# Designing a minibinder against calcium and integrin-binding family member 2

The site on calcium and integrin-binding family member 2 is a broad patch of aliphatic and aromatic side chains bordered by acids and bases. A binder has to fill the hydrophobic middle while satisfying the polar groups around it. All structures and outcomes here are predictions, with no measured affinity behind them.

Target sequence: VMLHGRYHEMAPNVVPMDYTKDPDVKLPMQLIINMPELKENPFKERIVESFSEDGEGSLSFNDFVDMFSVLSEMAPRELKAIYAFKIYDFNTDNFICKADLEKTLNKLTREELTAEEITLVCEKVIEEADMDGDGKLGFADFENMISKAPDFLSTFHIRI

Starting binder, 63 residues in three helices: SEEERKEYFKETIRRILEEAEKAPDNEKIYYIMQLMMIAIVVDDEEVLKLIIRVIKKIVELMQ

Predicted structure:
């Protein structure tokens, strides 16, 4: 995949042609979220934040490559699961709590579900997936839950 | 093509609903989570609206 030229061409006045001499060069989130692959995606900011290694929403070239690699059709299930988990982990504590799930579900459904419906789903998800009973989902709980999702690998990708 | 991608998602989402309707109530939440994962990567408004409608339908079946 020819990502080197594409990274430069997104913002040629920000990313010099010889960015190998400045590995700290980063594209700001605003440029990334306006890419055709992401601009219509309601989670575009969350996706970019999840791949931003410095946590600031800017992507280095390596971060940019990682985002497209993981969200391609060809990435392995384990890698896709890691980043799906990061996207749900809004407070970045390495657990998906009920509040994280409620925020995610409400955002995904554009507030079409009632508060009662959201609570029902989120309580059931934790009840069924929380193997150690601590009231939140660790990565192992999350990975086990999505292992029961037969279409996860084939559907978790963006158009590249 | 973009149209093929859109139809692929729509067909997949419809199949997920059919499977969820047959699943025991305690297993229906796995189908909701699968739909939530698809919604993260969806870039088409029509597909997203279908996902939302299907999630709401599955929730109604759980009640």

Each design is built on the template, the best binder so far, and compared with it. Substitutions are always in the binder, and target residues are identified as such.

## 1. Y30→W + I40→L

In helix 2, Y30 lies against target M145 and K148. I40 nestles among target I47, I87, Y88 and F156, with a backbone hydrogen bond to target N41. The design scores level with the template, which stays. W30 keeps only target K148, and L40 trades target I47 for F43. Both positions retain their chemical character, which may explain the tolerance.

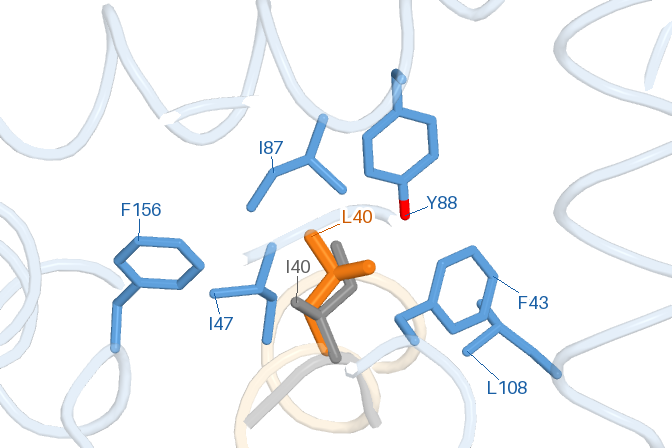
I40→L near target F43, I47, I87 and Y88, with the old side chain gray, the new one orange and target residues blue. In every panel, a dashed line is a polar contact in that particular model; the text counts only contacts that most of the models share.

## 2. I40→L

The same substitution is now made alone, in the hydrophobic pocket around target I87 and Y88. Again the score is about unchanged. Leucine loses target I47 but reaches F43 and A84, so the shifted branch seems to exchange one set of contacts for another.

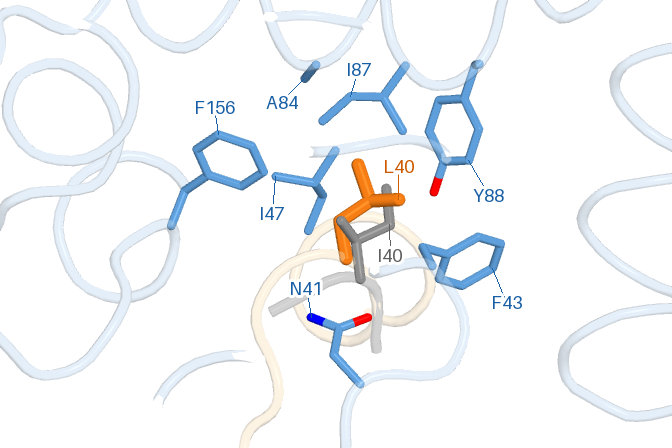
I40→L among target F43, I47, A84, I87, Y88 and F156.

## 3. Y8→F + I55→L

Y8 in helix 1 hydrogen-bonds to target S154 and touches T155, while I55 in helix 3 rests on target T109. The pair scores on a par with the template. F8 lacks the bonding hydroxyl but covers target S154 and T155, and L55 shifts to target L108. New packing may offset what is lost.

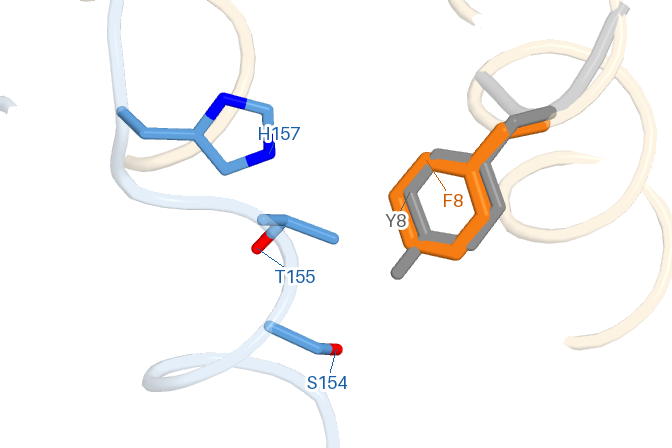
Y8→F beside target S154, T155 and H157.

## 4. M33→V

From helix 2, M33 reaches target L101, V125 and M145. With valine, the design scores neither above nor below the template. The shorter side chain retains only target M145, suggesting that methionine's full reach is dispensable here.

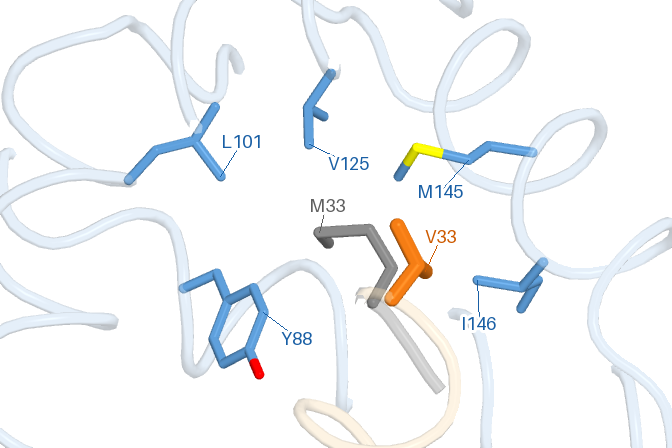
M33→V near target L101, V125 and M145.

## 5. R5→F

R5 in helix 1 hydrogen-bonds to the side chain and backbone of target H157 and lies along I158 and R159. The score hardly moves. Phenylalanine forms neither bond and touches only target R159. Such exposed hydrogen bonds may be worth little because water competes for them.

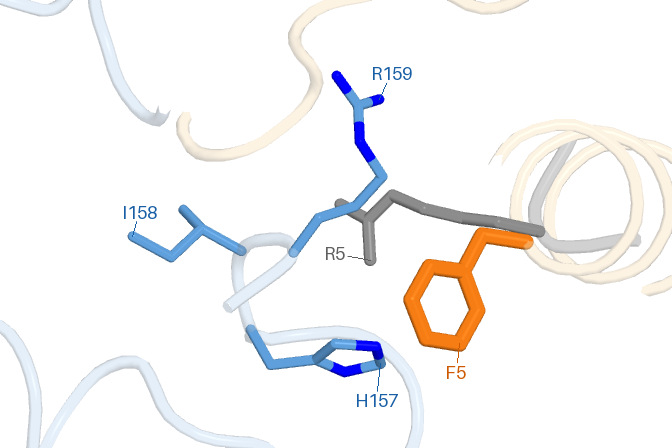
R5→F beside target H157, I158 and R159.

## 6. R15→K + I29→V

R15 in helix 1 forms a salt bridge with target D151, and I29 in helix 2 meets target K124, V125 and E128. This design roughly ties with the template and is not kept. Both replacements are conservative and preserve those partners. Binder N26 and Y30 also engage target E128, without evident benefit.

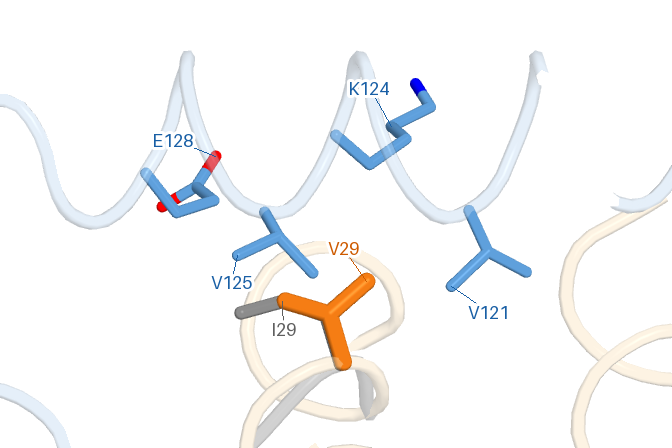
I29→V near target K124, V125 and E128.

## 7. I55→A

I55 supplies a contact from helix 3 to target T109. Alanine scores below the template. It has no steady partner, and the salt bridge from binder K56 to target E117 disappears. Since leucine is tolerated in design 3, the position probably needs hydrophobic bulk more than one exact shape.

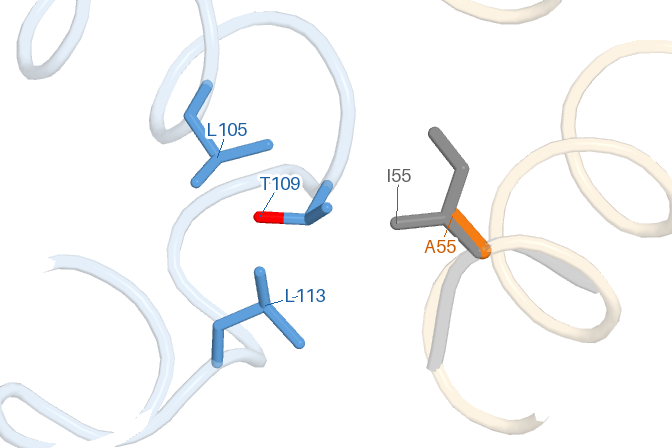
I55→A near target L105, T109 and L113.

## 8. A39→L

A39 in helix 2 touches target L108. The substitution leaves the score much as it is. Leucine meets the same residue, while binder M36 loses target T104 and L108 and polar residues gain contacts elsewhere. The added bulk appears mainly to redistribute packing.

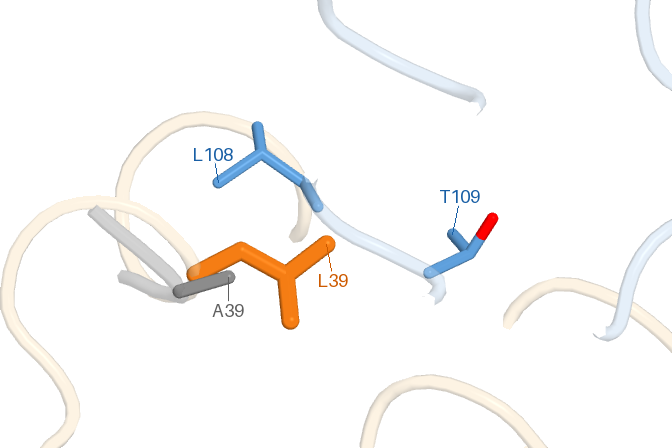
A39→L beside target L108 and T109.

## 9. E2→Y

E2, at the start of helix 1, makes a salt bridge with target R159. Tyrosine scores even with the template. It gives up the charge pairing but still lies against the arginine, which may serve equally well at this edge.

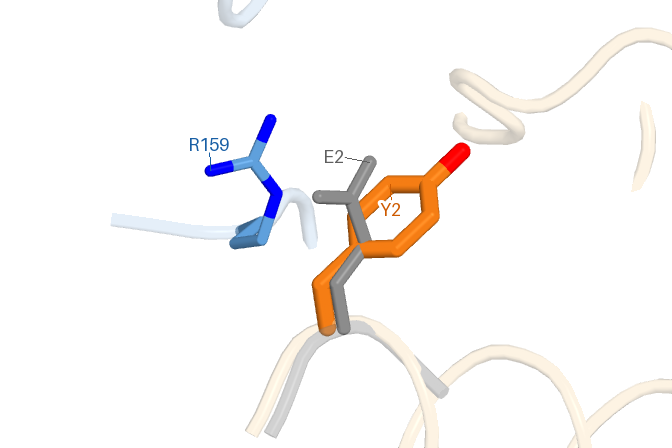
E2→Y beside target R159.

## 10. R15→Y + N26→L

R15 pairs with target D151, while N26 in helix 2 only grazes target E128. Together the substitutions score below the template. Y15 finds no steady partner, binder T12 also leaves target D151, and L26 sets a nonpolar group against target E128. Either the lost salt bridge or the poorly matched leucine could be responsible.

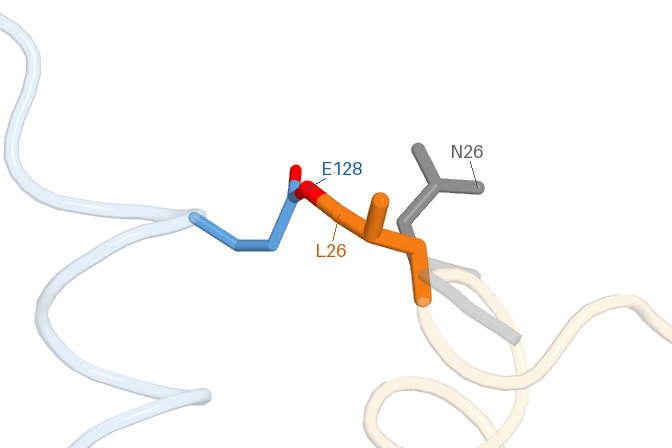
N26→L beside target E128.

## 11. M37→Q

M37, in the middle of helix 2, contacts target Y88, I146 and F152. The design scores above the template and replaces it. Q37 keeps only target F152, but binder I40 gains target L108, D43 gains target E40 and L48 gains target R110. Binder K56 loses its salt bridge. The benefit may come from a reseating of the binder, since glutamine's own contacts do not explain it.

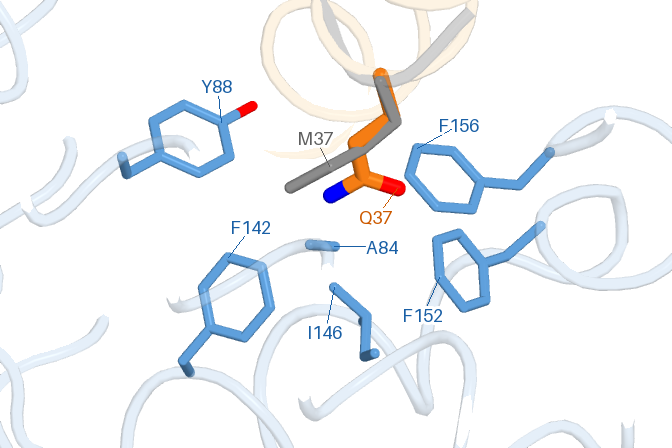
M37→Q near target Y88, I146 and F152.

## 12. I52→R

I52 in helix 3 lies across target T109, R110 and E112. Arginine scores below the Q37 template. It hydrogen-bonds to the backbone of target L108 but leaves R110, and binder I40 loses target I47 and L108. A long, charged side chain probably fits this spot less well than a compact hydrophobic one.

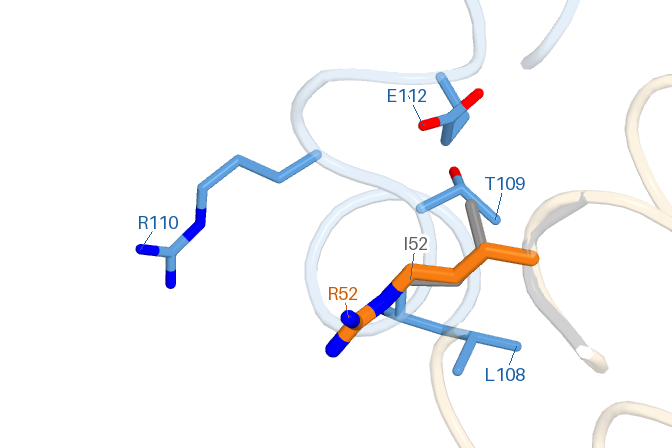
I52→R near target L108, T109, R110 and E112.

## 13. I29→V

I29 sits against target K124, V125 and E128, and this time is changed alone. Valine scores above the template and is carried forward with Q37. It keeps the same partners, while binder Y30 gains a hydrogen bond to the backbone of target E128. Losing a methylene group may let the helix settle closer. The tie in design 6, which has M37 and K15, suggests that the benefit depends on context.

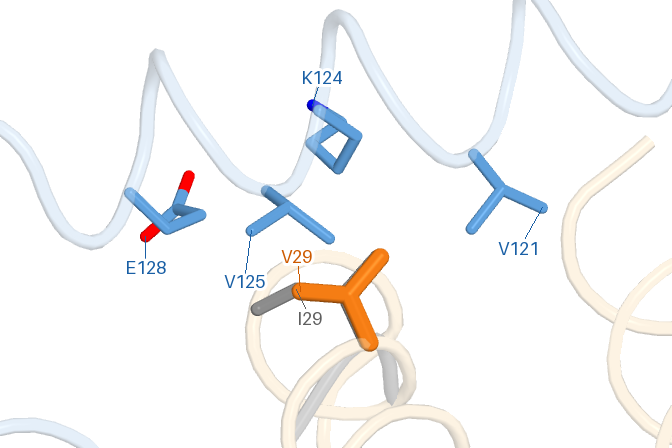
I29→V beside target V121, K124, V125 and E128.

## 14. N26→D + M33→Q

N26 now hydrogen-bonds to target E128, and M33 touches target Y88, L101, V125 and M145. The design scores far below the template. D26 brings a negative charge close to target E128, and Q33 holds only target M145. Valine makes a similar retreat harmlessly in design 4, so charge repulsion or burial of the amide are likelier causes, though they cannot be separated here.

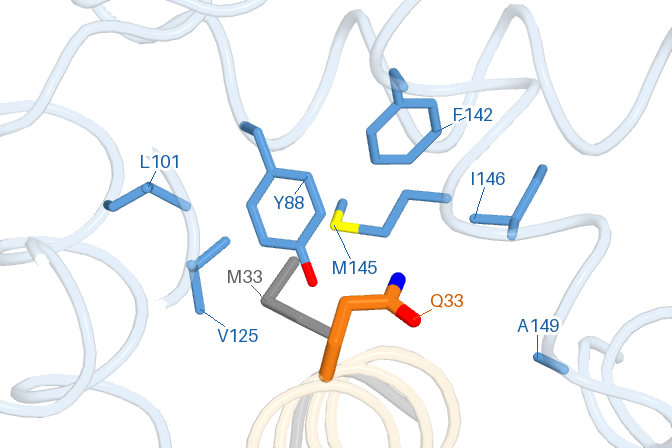
M33→Q among target Y88, L101, V125 and M145.

## 15. I40→L

In the current template, I40 contacts target F43, I47, I87, Y88, L108 and F156. This time leucine scores below the template. It loses target I47, as before, but also the backbone hydrogen bond to target N41. With isoleucine already reaching F43 in the target pocket, leucine apparently has nothing to offer in exchange.

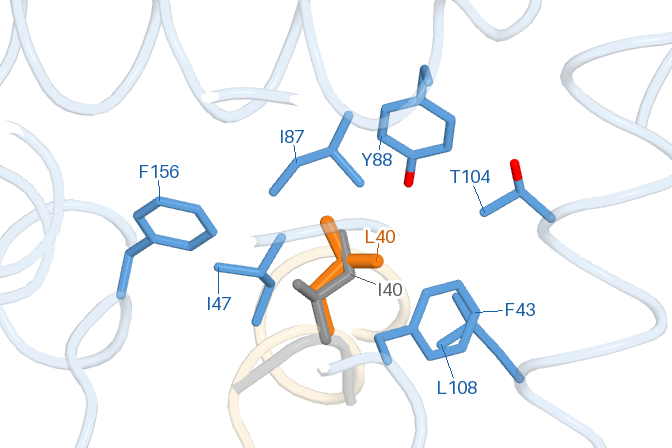
I40→L among target F43, I47, I87, Y88, L108 and F156.

## 16. F9→L + E60→K

F9 in helix 1 touches target T155, and E60 in helix 3 has no lasting target contact. Scoring above the template, this design takes its place with both substitutions. L9 keeps target T155 and K60 remains unpaired. Binder R5 gains a hydrogen bond to the backbone of target T155, and K56 forms a salt bridge with target E112. A smaller side chain may ease helix 1 into place, or lysine may suit the acidic surface facing helix 3, but neither is tested alone.

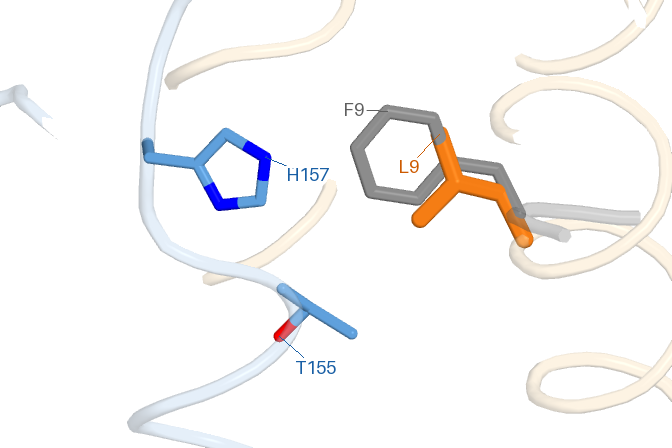
F9→L near target T155 and H157.

## 17. I52→R

I52 still spans target T109, R110 and E112 in the new template. Here arginine scores far below it. The hydrogen bond to the backbone of target L108 returns, but R52 now sits near the like charge of target R110. Binder R5 loses hydrogen bonds to target T155 and H157, and Q37 loses one it has acquired to target Y88. Repulsion may compound the poor fit suggested by design 12.

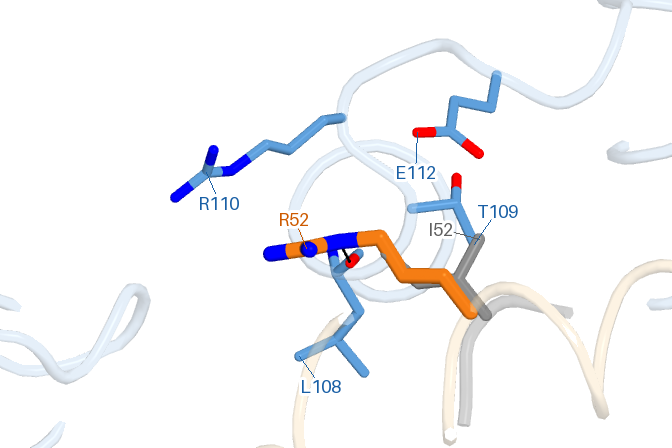
I52→R beside target L108, T109, R110 and E112.

## 18. Q34→S + I51→L

Q34 in helix 2 rests on target A149, while I51 in helix 3 makes no steady target contact. The result scores below the template. S34 hydrogen-bonds to the backbone of target P150, and L51 stays clear of the target. Binder R5 loses its bond to target T155, and N26 its bond to target E128. Either substitution might shift the helices enough to outweigh the new bond.

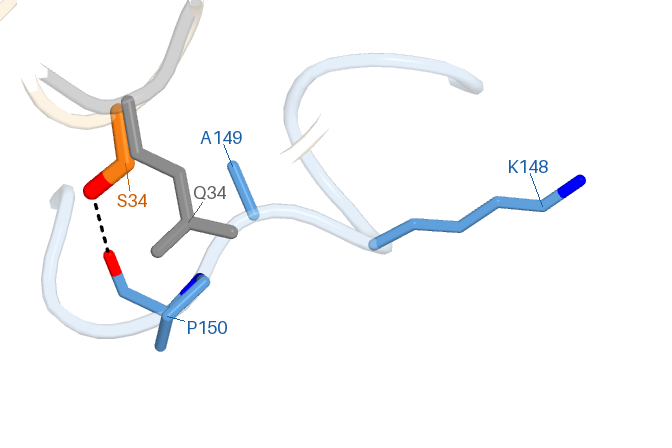
Q34→S near target K148, A149 and P150.

## 19. I40→F

I40 fills the pocket lined by target F43, I47, I87, Y88, L108 and F156. Phenylalanine scores below the template. It keeps the backbone bond to target N41 and reaches T104, but loses I47 and L108. Binder Q37 also loses its bond to target Y88. The rigid ring probably has the wrong shape for this pocket.

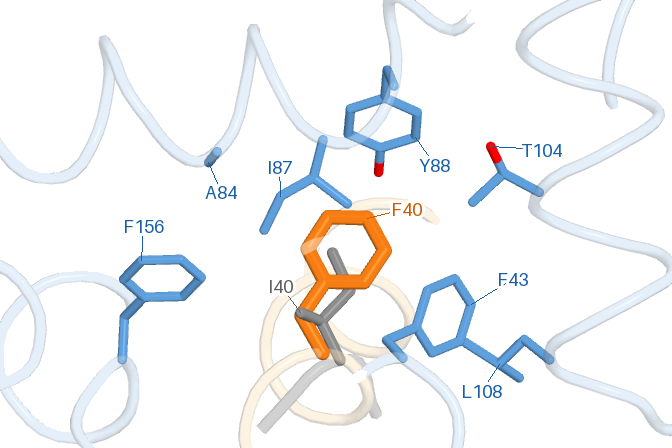
I40→F among target F43, I87, Y88, T104 and F156.

## What the target wants

The best binder is design 16, carrying F9→L + I29→V + M37→Q + E60→K. It scores far above the starting binder, and its interface is predicted with confidence.

Its sequence: SEEERKEYLKETIRRILEEAEKAPDNEKVYYIMQLMQIAIVVDDEEVLKLIIRVIKKIVKLMQ

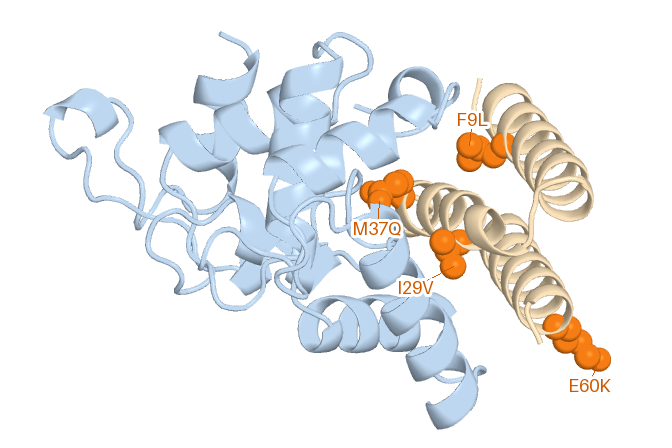
The whole final complex, with the target pale blue, the binder pale orange and side chains that differ from the start as orange spheres.

Helix 2 carries the center of the modelled interface, with M33, M36 and I40 against the target's hydrophobic patch. The predictions favor isoleucine at binder position 40, valine at 29 and glutamine at 37, whose amide can hydrogen-bond to target Y88. Position 33 tolerates a smaller nonpolar residue in the starting background. On helix 3, they favor isoleucine at 52 and a bulky aliphatic residue at 55. L9 and K60 are favored as a pair.

At the rim, the better designs keep a positive residue at binder position 15 for target D151 and a neutral hydrogen-bond donor at 26 for target E128, although this evidence comes from paired substitutions. Positions 2, 5, 8 and 39 appear more forgiving. The predictions argue against arginine at 52, alanine at 55, leucine or phenylalanine at 40 in the improved binder, and an acid at 26 combined with a polar residue at 33.